# Nanobody design against a bacterial EndoU nuclease domain

The starting design was a nanobody (VHH) modelled with all three CDR loops against an EndoU nuclease domain-containing protein from Pseudomonadota. All structures and binding outcomes here were computed predictions, and none was measured in an experiment.

Target sequence: MWPGQPGKTVFPRSWSADKIVHEVGDIATSPNTKWYAQTGTGGIYTSKGDPAKWVAYEVRDGVRMRVVYQPATGKVVTAFPDNAPIPTYKPIK

Starting design: EVQLVESGGGLVQPGGSLRLSCAASGRTSSILSMAWYRQAPGKGRELVAGINLFGATVYADSVKGRFTISRDNAKNTLYLQMNSLRPEDTAVYYCAASEYVASDDEADYEDYMDYWGQGTLVTVSS

Co-folded model of the target and the binder:
Amino acid sequence: MWPGQPGKTVFPRSWSADKIVHEVGDIATSPNTKWYAQTGTGGIYTSKGDPAKWVAYEVRDGVRMRVVYQPATGKVVTAFPDNAPIPTYKPIK
Amino acid sequence: EVQLVESGGGLVQPGGSLRLSCAASGRTSSILSMAWYRQAPGKGRELVAGINLFGATVYADSVKGRFTISRDNAKNTLYLQMNSLRPEDTAVYYCAASEYVASDDEADYEDYMDYWGQGTLVTVSS
Repeated sequence: MWPGQPGKTVFPRSWSADKIVHEVGDIATSPNTKWYAQTGTGGIYTSKGDPAKWVAYEVRDGVRMRVVYQPATGKVVTAFPDNAPIPTYKPIK
Repeated sequence: EVQLVESGGGLVQPGGSLRLSCAASGRTSSILSMAWYRQAPGKGRELVAGINLFGATVYADSVKGRFTISRDNAKNTLYLQMNSLRPEDTAVYYCAASEYVASDDEADYEDYMDYWGQGTLVTVSS
């Protein structure tokens, strides 16, 4: 488990930084990815006008990853293996 | 292992600028987040800025708009551009690196750094 967050784990040692970026990039660009609102109510900005964060949980090569994406900037914020129970989030269509 | 060596510190007048560098060597492919910390005399070490594998950054409130963290992956070098320097920026600045991917939350950086440099002194004085 990753220190400081329940369920967060390290990537397998066999995963290079390039592999991590590749797998996360595939999640971020796949039309099949199910996104949820981490902040806001499903738009690209929160009601306060801050860029919203979207979160996905996807499995690649046996690793379930939590991926946080910011649609307003088109960037992944962070991604890591996470096996904690998934919180109740509002789905993004 | 990973070795981190800082450079670029020195004496500068208020309002001036400095650019710190941190050269990483050794098993650098395992570095997934990097950060700058500083420690002023008589105070605890504090996060200044961090950057993760995906380019997401954090900054301490006291340096936002004045300092910019960046990384050159080809050279395995971390930078801190410090502008509009103030006497309260006087500190030993440390480079740190982690095998974990940090988020854009400052709290992620406080307990997760695996490697540390020896530090470079920045003095901001008239």

Residues are numbered sequentially along each chain, not by an antibody scheme. The binder's Leu32 (CDR1) and Leu53 (CDR2) rested on a target helix bearing Ala17, Ile20 and Val21, while Phe54 (CDR2) spanned that helix and a nearby strand. On the strand, target Val77 met binder Ala56 and formed a backbone hydrogen bond with binder Asn52. In CDR3, Glu99 and Asp104 made salt bridges to target Arg13 and Lys53, and Tyr100 and Tyr112 lay against the target's N-terminal segment.

Round 1. Swapping serine 103 to isoleucine in CDR3 scored far below the starting design. Ser103 had sat against target Thr78, and the variant could not be placed reliably. A bulky, branched side chain may have crowded the strand.

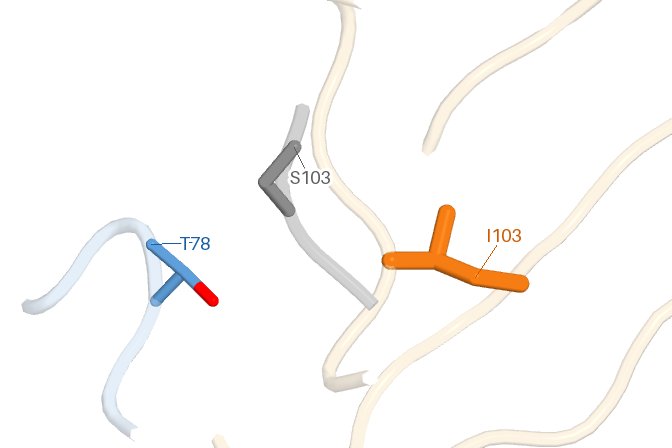
Serine 103 to isoleucine beside target Thr78, with the old side chain gray, the new one orange and the target blue. The close-ups each come from a single predicted structure, whose polar contacts are dashed; the text counts only contacts that most of the models share.

Round 2. Leucine 32 to asparagine, together with alanine 102 to proline in CDR3, also scored far below the start. Leu32 had touched target Ala17 and Ile20, and the Ala102 backbone had hydrogen-bonded to target Thr78. No dependable pose emerged, and this round could not separate the two swaps.

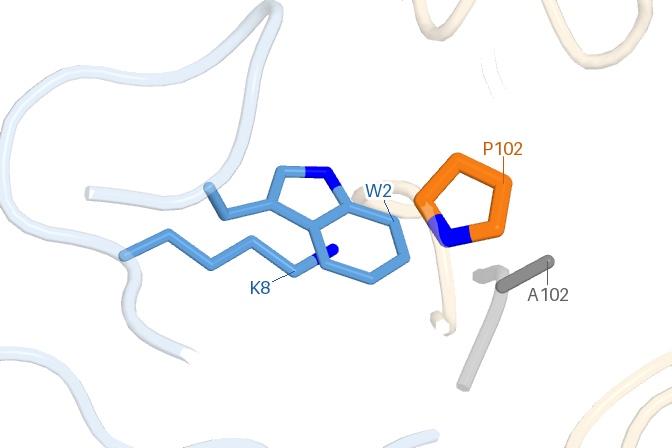
Alanine 102 to proline, overlaid on the earlier design's pose, with target Trp2 and Lys8.

Round 3. On its own, leucine 32 to asparagine scored far below the start, which remained the current lead. The binding position was again uncertain. Asparagine is close to leucine in size, but its polar amide probably suited the nonpolar surface of target Ala17 and Ile20 poorly.

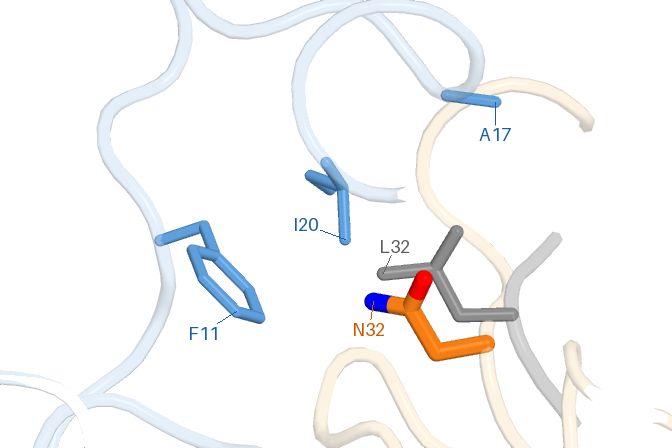
Leucine 32 to asparagine, with target Phe11, Ala17 and Ile20.

Round 4. Changing tyrosine 100 to tryptophan put the score far below the current lead's. The CDR3 tyrosine had lain against target Trp2 and Val10. The larger ring may not have fitted there, though no trustworthy pose was available to show it.

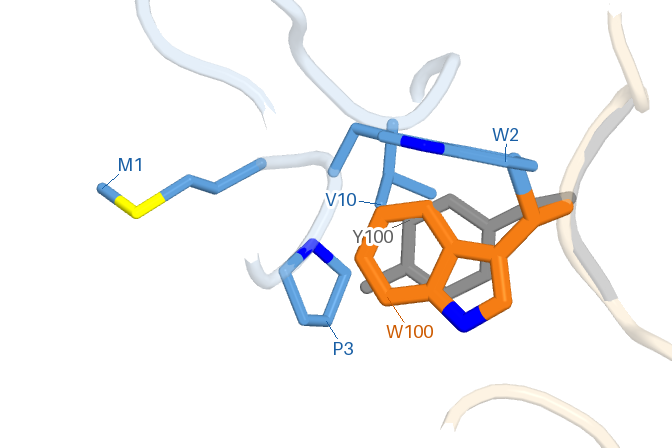
Tyrosine 100 to tryptophan, with target Met1, Trp2, Pro3 and Val10.

Round 5. Isoleucine 31 to valine scored about level with the current lead and was not kept. Neither residue made lasting contact with the target from this CDR1 position, so removing one carbon apparently mattered little.

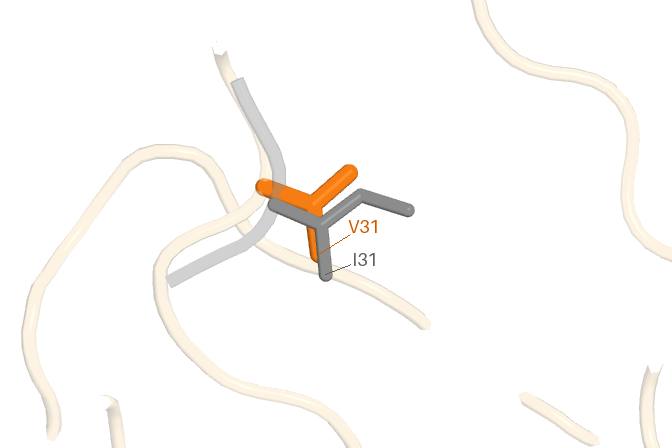
Isoleucine 31 to valine, with no target residue near enough to draw.

Round 6. Tyrosine 100 to arginine plus serine 103 to threonine scored above the current lead, and both swaps were carried forward. Arg100 still met target Val10, plausibly through its aliphatic stem, but no longer touched Trp2. Thr103, one methyl group larger than serine, reached target Phe80 as well as Thr78. Binder Tyr112 stopped packing against target Trp2 and Pro3, suggesting that those contacts were dispensable. Neither swap could be credited alone.

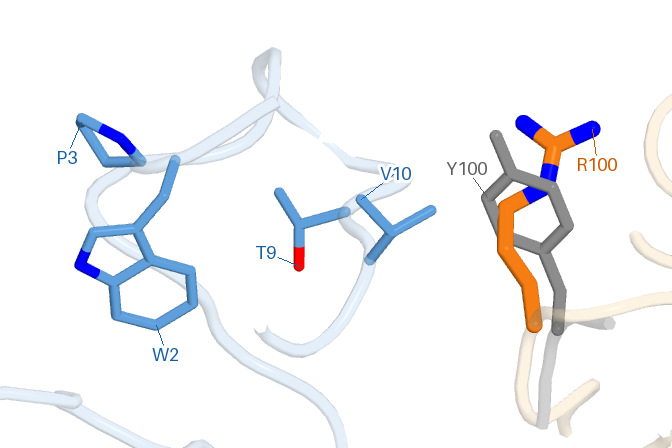
Tyrosine 100 to arginine, with target Trp2, Pro3, Thr9 and Val10.

Round 7. Made on the new lead, leucine 32 to asparagine with alanine 102 to proline scored far below it. The model found no convincing placement. The changes in CDR3 evidently did not rescue this pair, which again took a hydrophobic side chain away from the target helix.

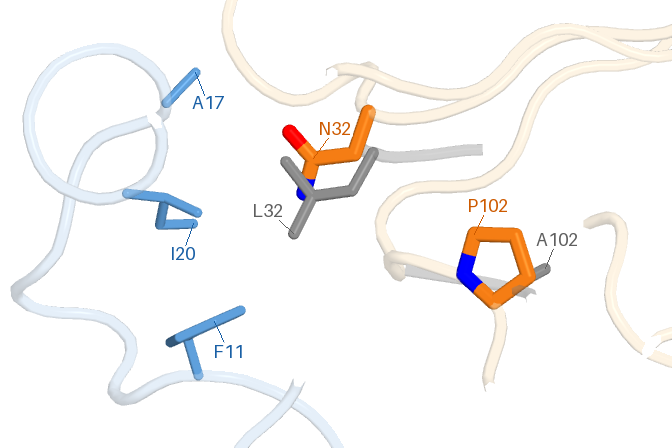
Leucine 32 to asparagine and alanine 102 to proline, with target Phe11, Ala17 and Ile20.

Round 8. Alanine 102 to proline alone scored above the current lead and replaced it. The backbone hydrogen bond to target Thr78 survived. In CDR2, Leu53 gained contact with target Ala17 and Phe54 with target Ile20, while binder Thr103 came away from Thr78. Proline restricts the backbone and may have held CDR3 in a shape that seated CDR2 better. With round 3, this pointed to Asn32 as the problem in rounds 2 and 7.

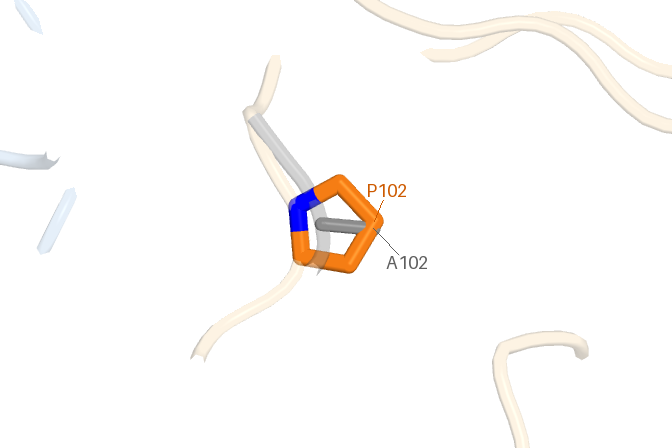
Alanine 102 to proline, with no target residue within drawing range.

Round 9. Leucine 53 to isoleucine left the score essentially unchanged, and leucine stayed. Isoleucine kept contact with target Ile20 and Val21 but missed Ala17. This part of the helix seemed to accept either hydrophobic shape.

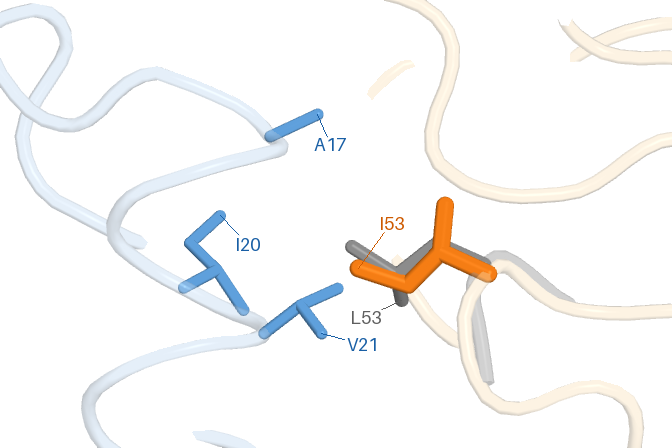
Leucine 53 to isoleucine, with target Ala17, Ile20 and Val21.

Round 10. Phenylalanine 54 to leucine, paired with threonine 103 to serine, scored far below the current lead. The Phe54 ring had covered target Ile20, Val21 and Val24 on the helix and Val76, Thr78 and Ala79 on the strand, while Thr103 had touched target Phe80. The variant had no reliable pose. Leucine may have underfilled that broad patch, although its effect was not isolated.

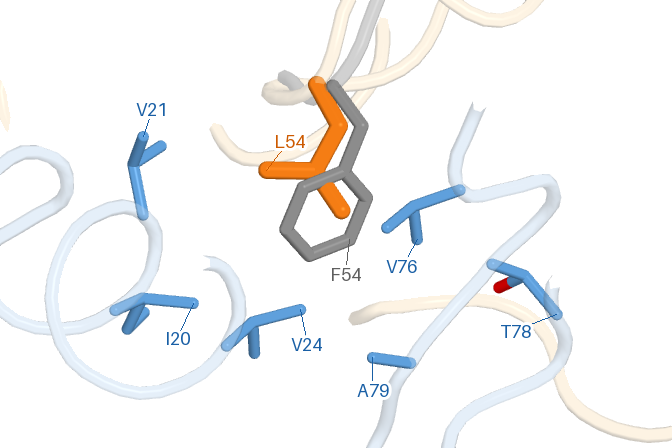
Phenylalanine 54 to leucine, overlaid on the earlier design's pose, with target Ile20, Val21, Val24, Val76, Thr78 and Ala79.

Round 11. With serine 29 to lysine and aspartate 104 to leucine, the design scored far below the current lead. Ser29 in CDR1 had only grazed target Ala17. Asp104 had hydrogen-bonded to target Gln38, formed a salt bridge with Arg66 and rested against Val68 and Thr78. Leucine can make neither polar interaction, a plausible cause, but the variant's placement was uncertain and Lys29 may have contributed.

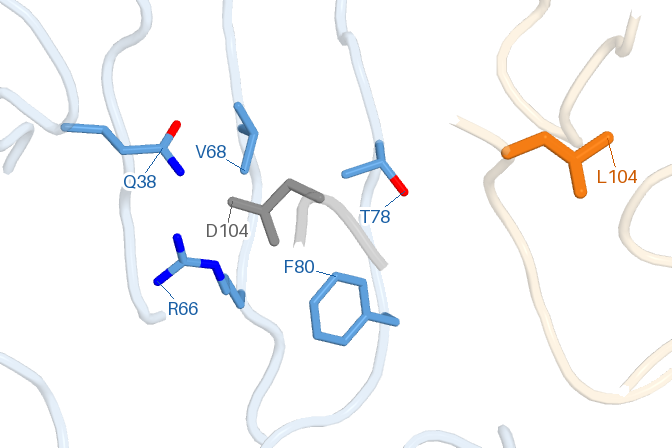
Aspartate 104 to leucine, overlaid on the earlier design's pose, with target Gln38, Arg66, Val68, Thr78 and Phe80.

Round 12. Tyrosine 109 to tryptophan lifted the score above the current lead's and was kept. Neither ring at this CDR3 position touched the target consistently, so the contacts did not explain the gain.

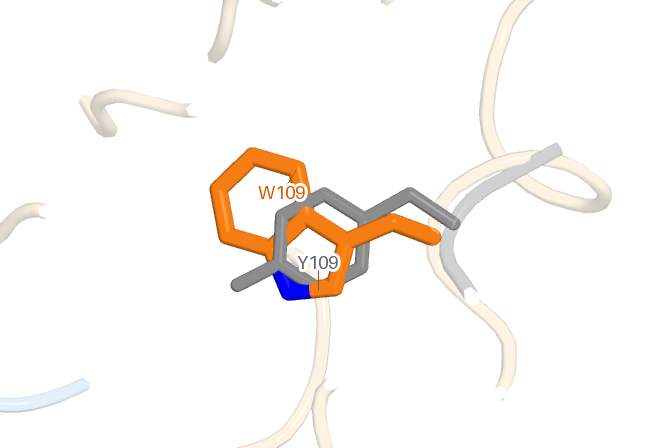
Tyrosine 109 to tryptophan, with no target residue close enough to show.

Round 13. The combination of valine 58 to isoleucine and threonine 103 to isoleucine scored far below the current lead. Position 58 in CDR2 had no stable target contact before or after. Ile103 still met target Phe80, but neighbouring binder Asp104 lost its hydrogen bond to target Gln38. Extra bulk at 103 may have shifted the loop, consistent with round 1, though Ile58 could not be excluded.

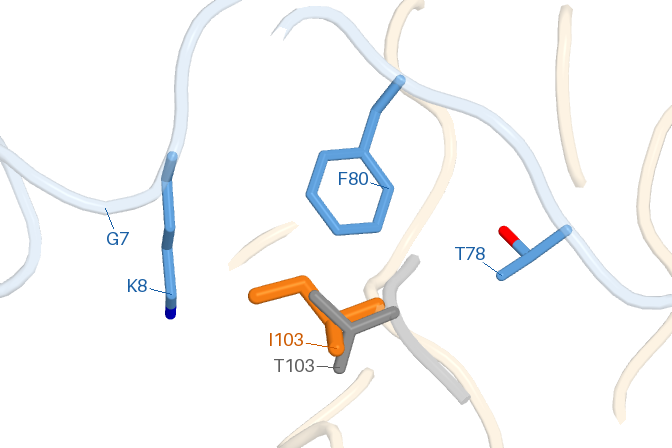
Threonine 103 to isoleucine, with target Gly7, Lys8, Thr78 and Phe80.

Round 14. Aspartate 104 to phenylalanine and tyrosine 112 to leucine together dropped the score far below the current lead's. Asp104 had bonded to target Gln38 and, in this lead, paired with Lys53, whereas Phe104 merely brushed target Val77. Position 112 exchanged a marginal contact with target Thr9 for one with Lys8. Losing the carboxylate seemed the likelier cause, but was not tested alone.

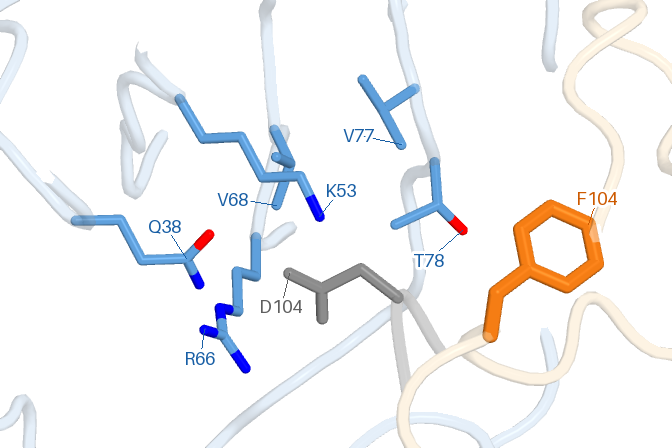
Aspartate 104 to phenylalanine, with target Gln38, Lys53, Arg66, Val68, Val77 and Thr78.

Round 15. Threonine 103 to serine scored above the current lead and was adopted, restoring the original residue. Serine kept the contact with target Phe80, so the contacts gave no clear reason for the gain. The result suggested that Arg100 had driven round 6 and Leu54 had spoiled round 10, although the surrounding sequences differed.

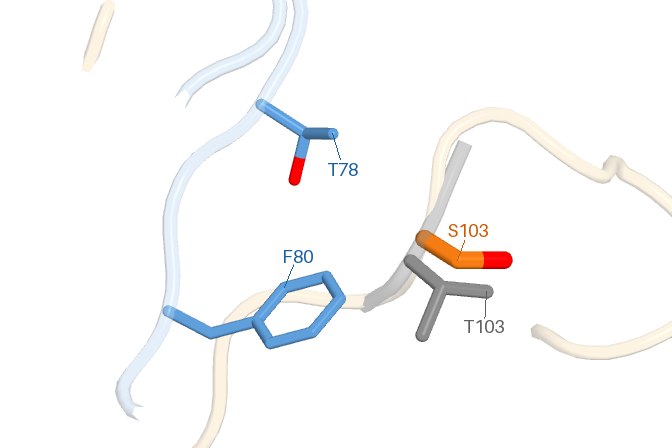
Threonine 103 to serine, with target Thr78 and Phe80.

Round 16. Alanine 56 to valine scored far below the current lead. Valine still sat against target Val77, but binder Leu53 lost target Ala17, and Phe54 lost target Ile20 and Val21. Binder Tyr112 gained contact with target Lys8. The two extra methyl groups probably levered CDR2 away from the helix.

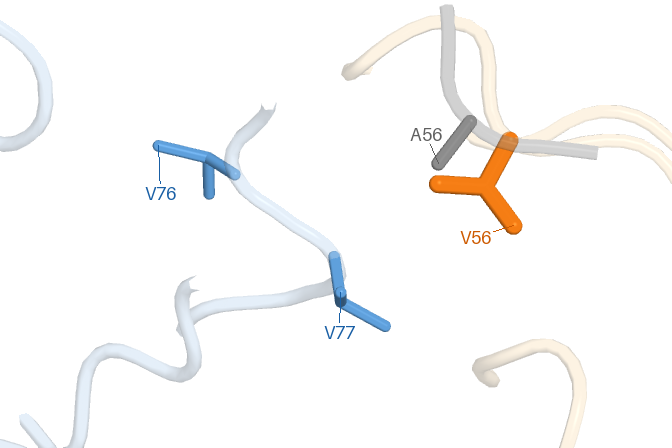
Alanine 56 to valine, with target Val76 and Val77.

The best design came from round 15. It scored far above the start and had a confidently predicted interface. Its three net swaps all lay in CDR3: tyrosine 100 to arginine, alanine 102 to proline and tyrosine 109 to tryptophan.

Final design: EVQLVESGGGLVQPGGSLRLSCAASGRTSSILSMAWYRQAPGKGRELVAGINLFGATVYADSVKGRFTISRDNAKNTLYLQMNSLRPEDTAVYYCAASERVPSDDEADWEDYMDYWGQGTLVTVSS

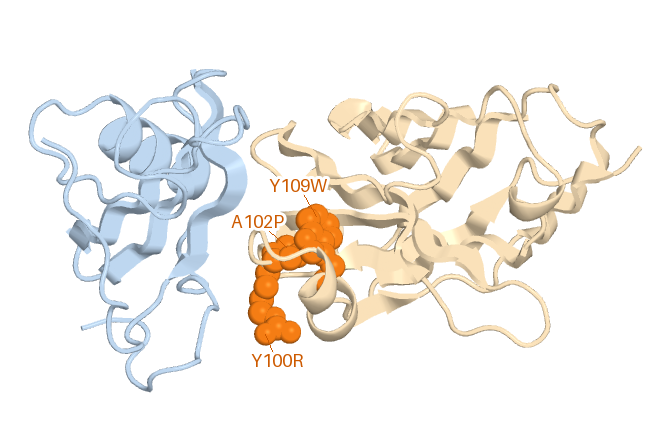
The final complex, with the target pale blue, the binder pale orange and side chains that differ from the start as orange spheres.

The predictions favored a binder that covered the target's helix and adjoining strand with hydrophobic side chains: leucine at 32, leucine or isoleucine at 53, and phenylalanine at 54. Along the strand, they favored a close fit, with Asn52 bonded to the backbone of target Val77, a small alanine at 56, proline at 102 and serine at 103. The best designs kept Asp104 for target Gln38 and a nearby positive residue, Lys53 or Arg66. They also carried Arg100 against target Val10, and Trp109 for reasons the contacts did not reveal. The predictions disfavored polar asparagine at 32, tryptophan at 100 and bulky branched residues at 56 or 103. On the evidence of paired swaps only, they also argued against shrinking Phe54 or making position 104 hydrophobic.